Researcher: The target is a DUF4254 domain-containing protein from Nocardia, or possibly one domain of it: MPALSVNLPFSLDRTVTSPLAWPSDDELLVAIAGIHVGEHRLCQLANELGQLHDQLLAYDLARPDDPQTEDASPRAEIDWRRDELIFEIDVWVAERAPIPHRNAGLHTETIGAVIDRLAQTQTHASHLLMTLDAADPRVHAAWSHLAELANGYTDLTADILARSRRLPTRKDHR

The starting design is a 63-residue minibinder: MIEYLEKLAELLISFLKHGEPSDGVFKFLFRFFPYIAENAKDKEEVKKIIERFEEAFEEKVEE

Where does it sit?

Modeller: Its first two helices lie across a mostly helical face of the target, covering hydrophobic L29, L129, M130 and W143, with H140 and the acidic D25, D26 and E27 nearby. All structures and effects here come from computer prediction, not measurement.

Researcher: Is F15N, in the binder's first helix, a downgrade from the start?

Modeller: Yes, a predicted downgrade. Phenylalanine packs against target H140, while asparagine hydrogen-bonds to it, and binder S14 loses its own bond to that histidine. The new bond apparently does not repay those losses.

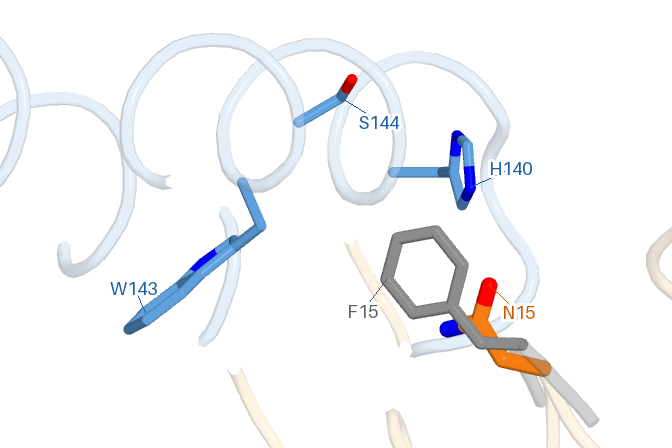
F15N near target H140, W143 and S144, with the old side chain gray, the new one orange and target residues blue. These views use one predicted model apiece and draw its polar contacts as dashes; the text counts only contacts that most of the models share.

Researcher: Can I order F15L without losing binding?

Modeller: Yes, predicted binding holds steady. Leucine still rests against target H140, so a smaller hydrophobic side chain seems sufficient in this design. The start remains the running best.

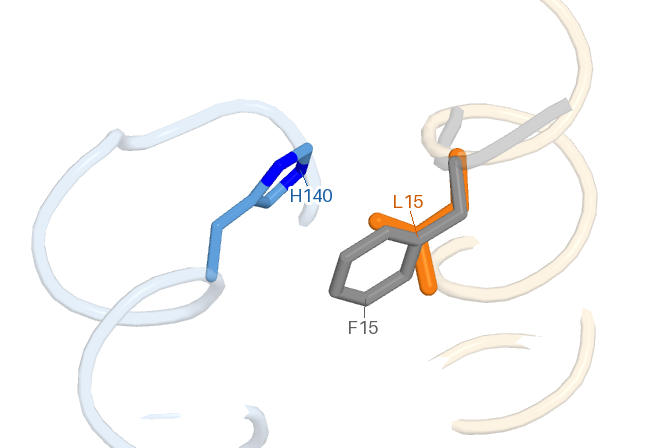
F15L beside target H140.

Researcher: Is N39K, in the second helix, a gain or a loss?

Modeller: Neither, by prediction. Lysine leans on target H36 as asparagine does, and its charge finds no partner.

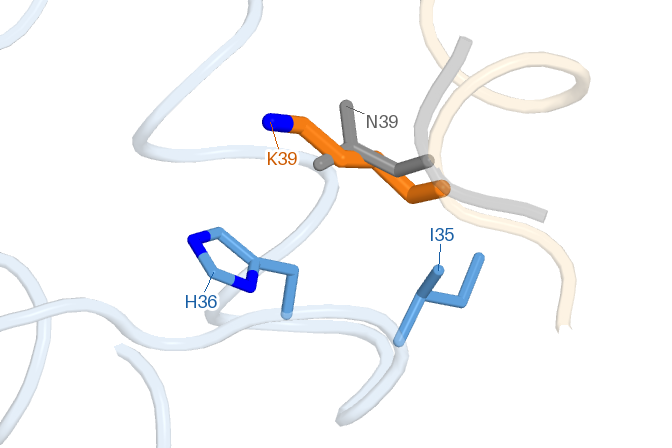
N39K beside target I35 and H36.

Researcher: Should E3Y with L11V count as a downgrade?

Modeller: Yes, the pair is predicted to be worse. Tyrosine keeps glutamate's contact with target M130. Valine touches target L129, A134 and V139 but loses leucine's contact with W143. It may be too short, though the two edits cannot be separated.

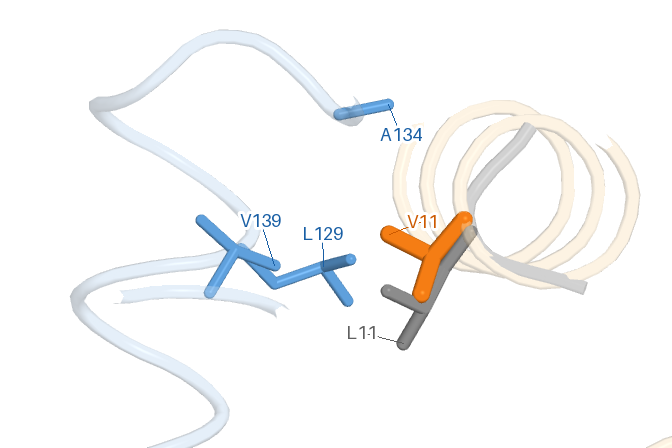
L11V among target L129, A134 and V139.

Researcher: Can I order F32D and keep binding?

Modeller: No, predicted binding drops. This second-helix phenylalanine covers target L29 and W143. Aspartate gives up both and puts a negative charge near target D26, so lost packing and repulsion probably both contribute.

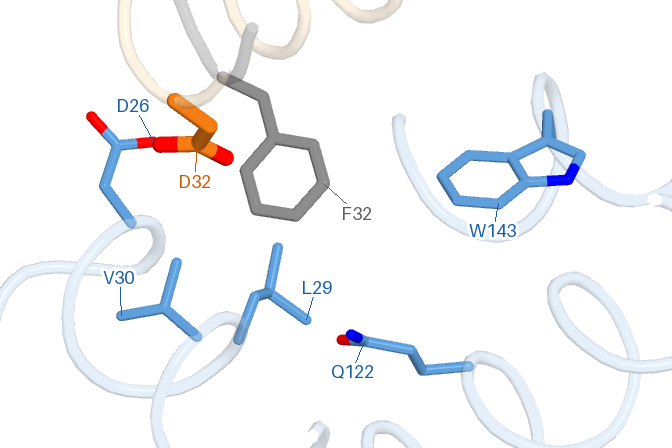
F32D near target D26, L29, V30, Q122 and W143.

Researcher: Is L11E with F15L a gain or a loss?

Modeller: A large predicted loss. Glutamate hydrogen-bonds to target H140 but abandons L129 and W143, while binder L15 still touches H140. Since F15L alone is neutral, the likely cause is a charge where the target offers hydrophobic surface.

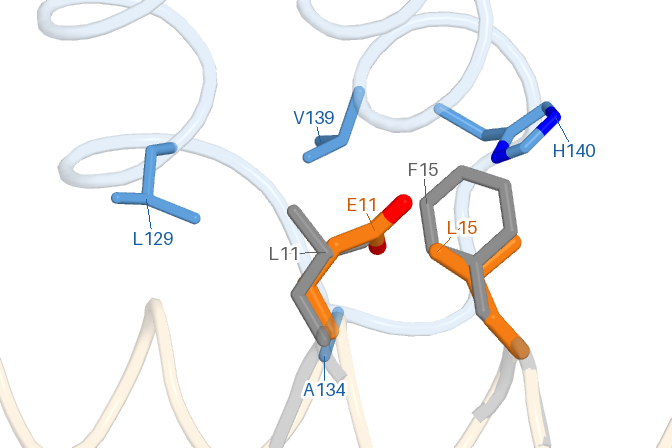
L11E and F15L near target L129, A134, V139 and H140.

Researcher: Is Y4N with E10K, both in the first helix, a downgrade?

Modeller: Yes, a large one in the prediction, and the binder's placement becomes uncertain. Binder Y4 spans target I35, S126, M130 and W143 and hydrogen-bonds to S126, whereas binder E10 only grazes target A134. Losing the tyrosine is the likelier cause, but neither edit is isolated.

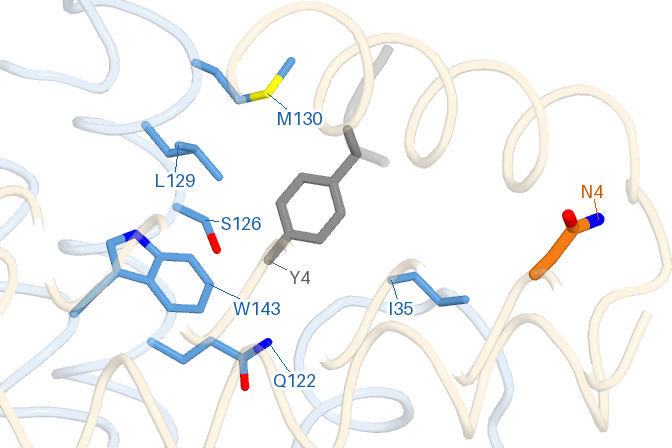
Y4N laid onto the earlier pose, near target I35, Q122, S126, L129, M130 and W143.

Researcher: Can I order F32Y without losing binding?

Modeller: Yes, predicted binding improves. The ring stays against target L29 and W143 and now touches V30, while the hydroxyl hydrogen-bonds to target Q122. Tyrosine seems to suit this spot because it adds a polar bond without sacrificing packing. This becomes the running best.

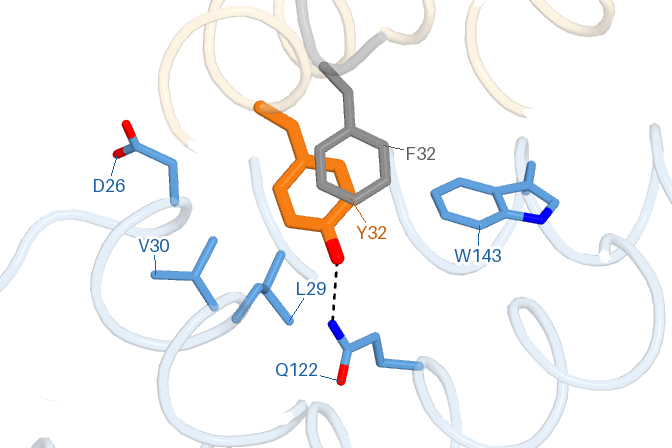
F32Y near target D26, L29, V30, Q122 and W143.

Researcher: Is E38I with N39Q a gain or a loss?

Modeller: A predicted wash. Binder E38 only brushes target P9 and L12, and isoleucine makes no lasting contact. Glutamine touches target I35 as well as H36, but binder Y32 loses target V30. Neither edit is kept.

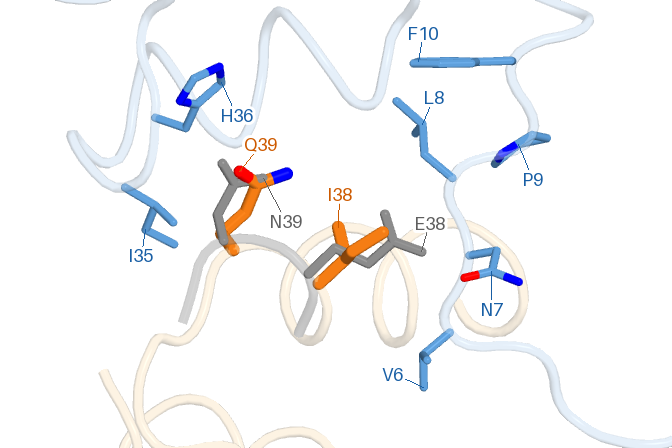
E38I and N39Q near target V6 to F10, I35 and H36.

Researcher: Is L11I with F53L a downgrade from the running best?

Modeller: No, a predicted upgrade. Isoleucine keeps target L129 and W143 and adds V139, perhaps because its branched shape fits that patch. In the third helix, binder F53 touches target L4, while leucine has no stable contact. Neither edit can claim the credit alone, and both join F32Y in the running best.

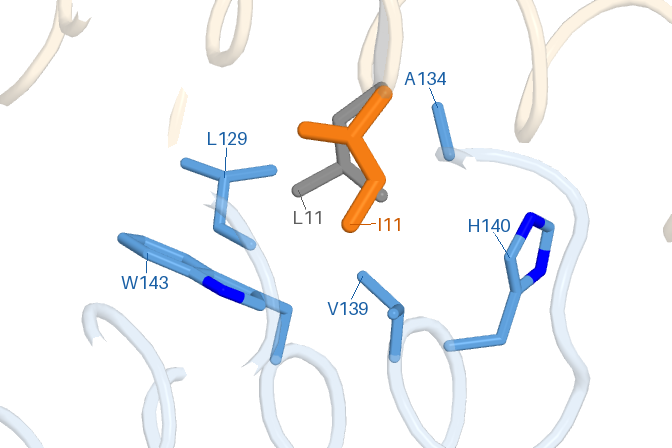
L11I among target L129, A134, V139, H140 and W143.

Researcher: Can I order K7R with F15L and keep binding?

Modeller: No, binding is expected to fall. In the first helix, arginine keeps lysine's packing on target L129 and M130 and adds hydrogen bonds to the backbone of L129 and L132. But binder F15 now lies against target H140 and W143, and leucine scarcely reaches H140. The binder shifts, and its I11 and S14 lose contacts.

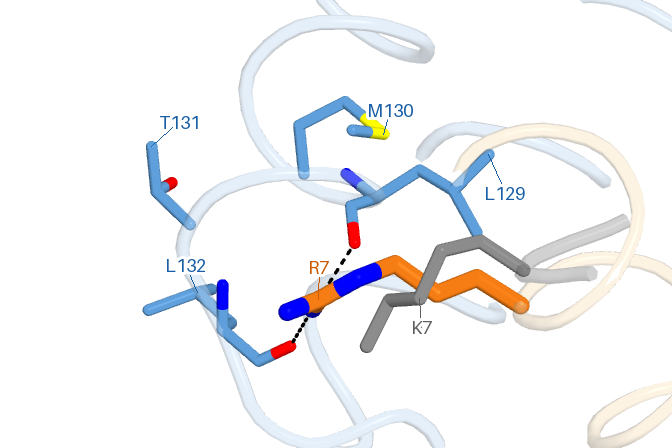
K7R beside target L129, M130, T131 and L132.

Researcher: Is L8F with F28Q a gain or a loss?

Modeller: A large loss, as modelled. Phenylalanine at binder position 8 keeps leucine's contacts with target L129 and W143. Binder F28, in the second helix, sits among target L29, W143, L146, A147 and A150, and glutamine loses L29 and A150. The binder moves, and its S14 loses its hydrogen bonds. A polar group in that hydrophobic pocket could explain this, as could crowding at position 8.

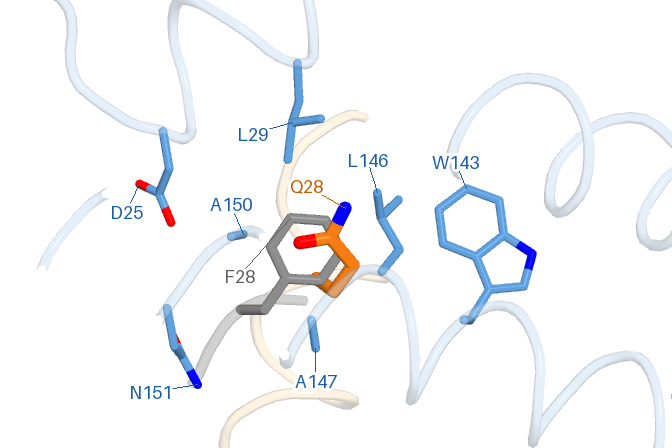
F28Q near target D25, L29, W143, L146, A147, A150 and N151.

Researcher: Is K7R alone a downgrade?

Modeller: No, a lateral move in the prediction. Arginine again packs on target L129 and M130 and bonds to the target backbone, with no evident benefit. That points to F15L, or the combination, for the earlier pair's loss, although the starting design tolerates F15L.

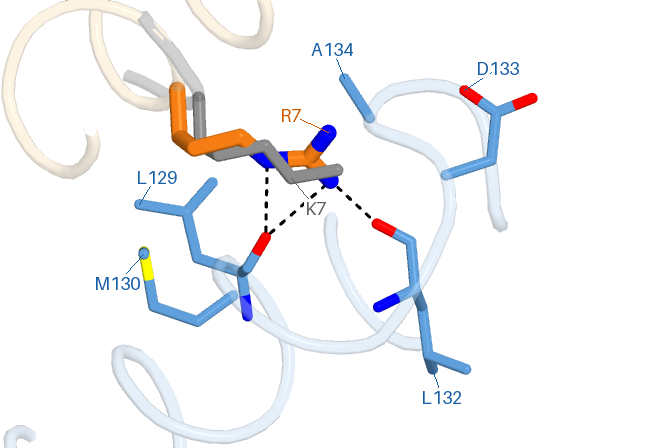
K7R beside target L129, M130, L132, D133 and A134.

Researcher: Can I order E3R with K41R without losing binding?

Modeller: Yes, it is predicted to hold. Binder position 3 touches target M130 with either charge, suggesting that the side chain's nonpolar stem is enough. Binder position 41, in a loop, stays clear of the target.

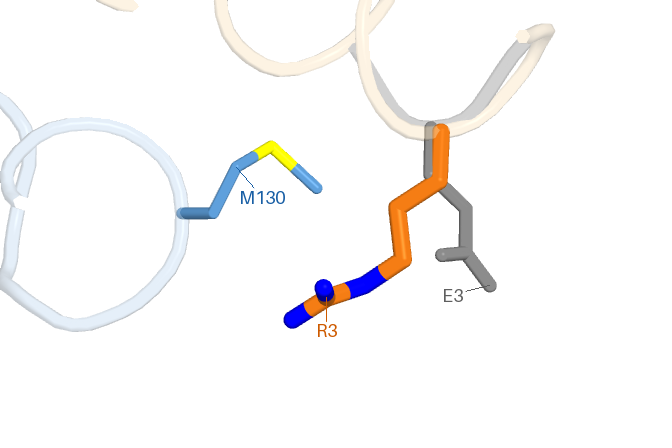
E3R beside target M130.

Researcher: Is K7R with Y35K a gain or a loss?

Modeller: Seemingly neither, as computed. Arginine repeats its backbone bonds. In the second helix, lysine keeps tyrosine's contacts with target D26, E27 and V30 but loses H36. It forms no salt bridge despite the nearby acids, and the ring appears dispensable.

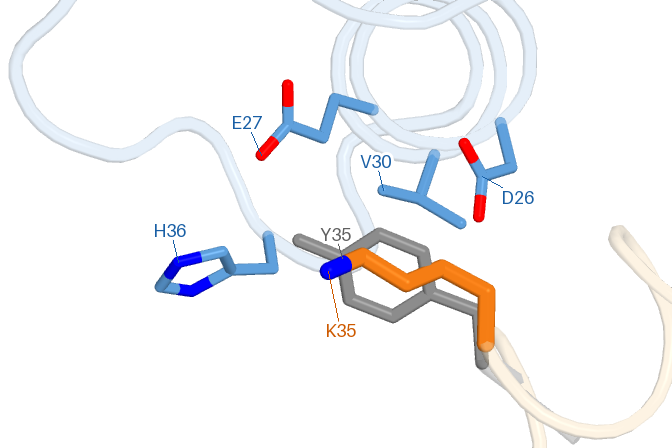
Y35K near target D26, E27, V30 and H36.

Researcher: Is I11L with N39V a downgrade?

Modeller: No, it is predicted to be about level. Leucine keeps target L129 and W143 but loses V139, and valine keeps target H36 but loses I35. That weakens the case for the V139 contact as the source of the earlier gain.

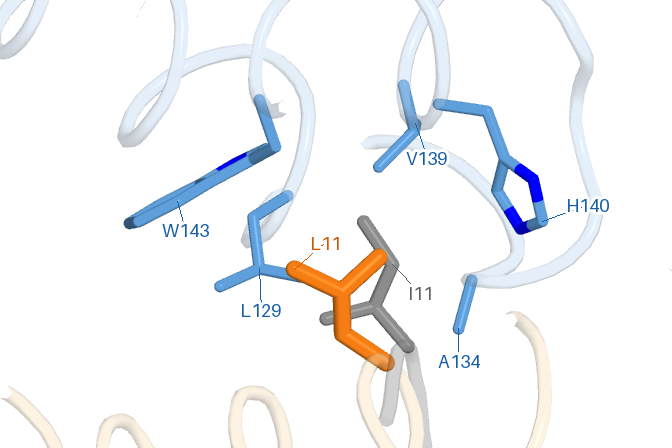
I11L among target L129, A134, V139, H140 and W143.

Researcher: Can I order S14I and keep binding?

Modeller: No, predicted binding drops sharply. This first-helix serine hydrogen-bonds to target H140 and the backbone of A134. Isoleucine touches target A134 and A135 but can make neither bond. Binder F15 also loses target W143, and binder G24 and R31 lose their bonds to target N151. The small hydroxyl seems to help seat both helices.

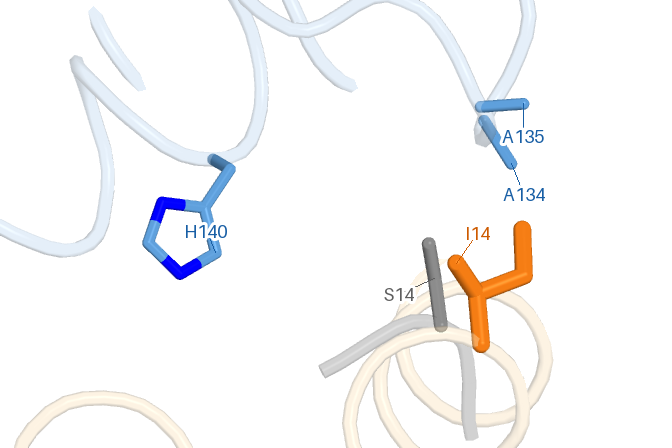
S14I beside target A134, A135 and H140.

Researcher: Is E3R with I11L a gain or a loss?

Modeller: A wash, by prediction. Arginine adds a bond to the backbone of target M130, while leucine again gives up target V139. Binder S14 loses target A134 but keeps its bond to H140, which may be the more important one.

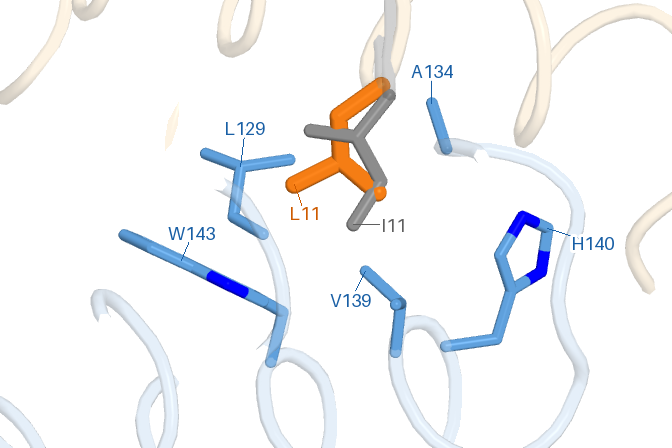
I11L near target L129, A134, V139, H140 and W143.

Researcher: Is S14I with R31H a downgrade?

Modeller: Yes, a large predicted downgrade. Isoleucine again removes serine's hydrogen bonds. Binder R31, in the second helix, forms a salt bridge with target D25 and a bond to N151, whereas the shorter histidine just skims D26. S14I alone is already very costly, so the share due to R31H is unclear.

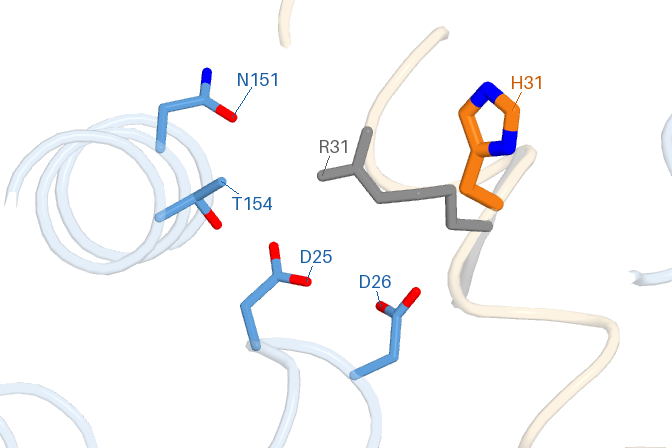
R31H near target D25, D26, N151 and T154.

Researcher: Which design is best overall?

Modeller: The one with F32Y, L11I and F53L, which has a confidently modelled interface and is predicted to be far better than the start: MIEYLEKLAEILISFLKHGEPSDGVFKFLFRYFPYIAENAKDKEEVKKIIERLEEAFEEKVEE

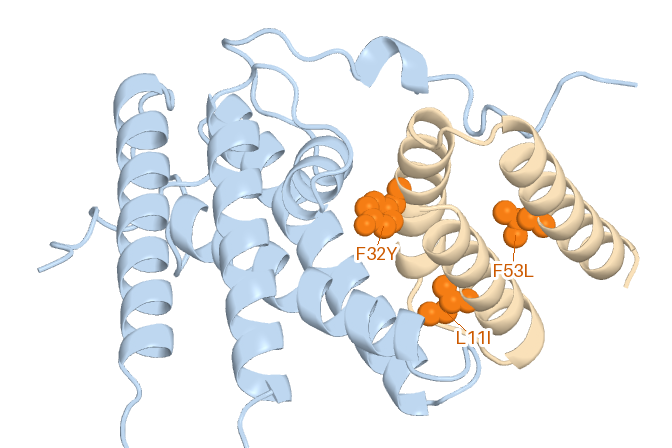
The final complex, with the target pale blue, the binder pale orange and side chains that differ from the start as orange spheres.

Researcher: What does this target want from a binder?

Modeller: The predictions favor hydrophobic cover around target W143 and L129, edged with well-placed hydrogen bonds. On the binder, the clearest preferences are tyrosine at 32, reaching target Q122, and serine at 14, bonding to target H140. They also favor isoleucine or leucine at 11 and phenylalanine at 15. Keeping binder Y4, L8, F28 and R31 looks prudent, though that evidence comes only from paired edits, and the role of L53 is unexplained.

Binder positions 3, 7, 35, 38, 39 and 41 accept some substitutions with little predicted change. The predictions argue against acids at 11 or 32, a bulky hydrophobic residue at 14, and trading hydrophobic packing for a lone hydrogen bond.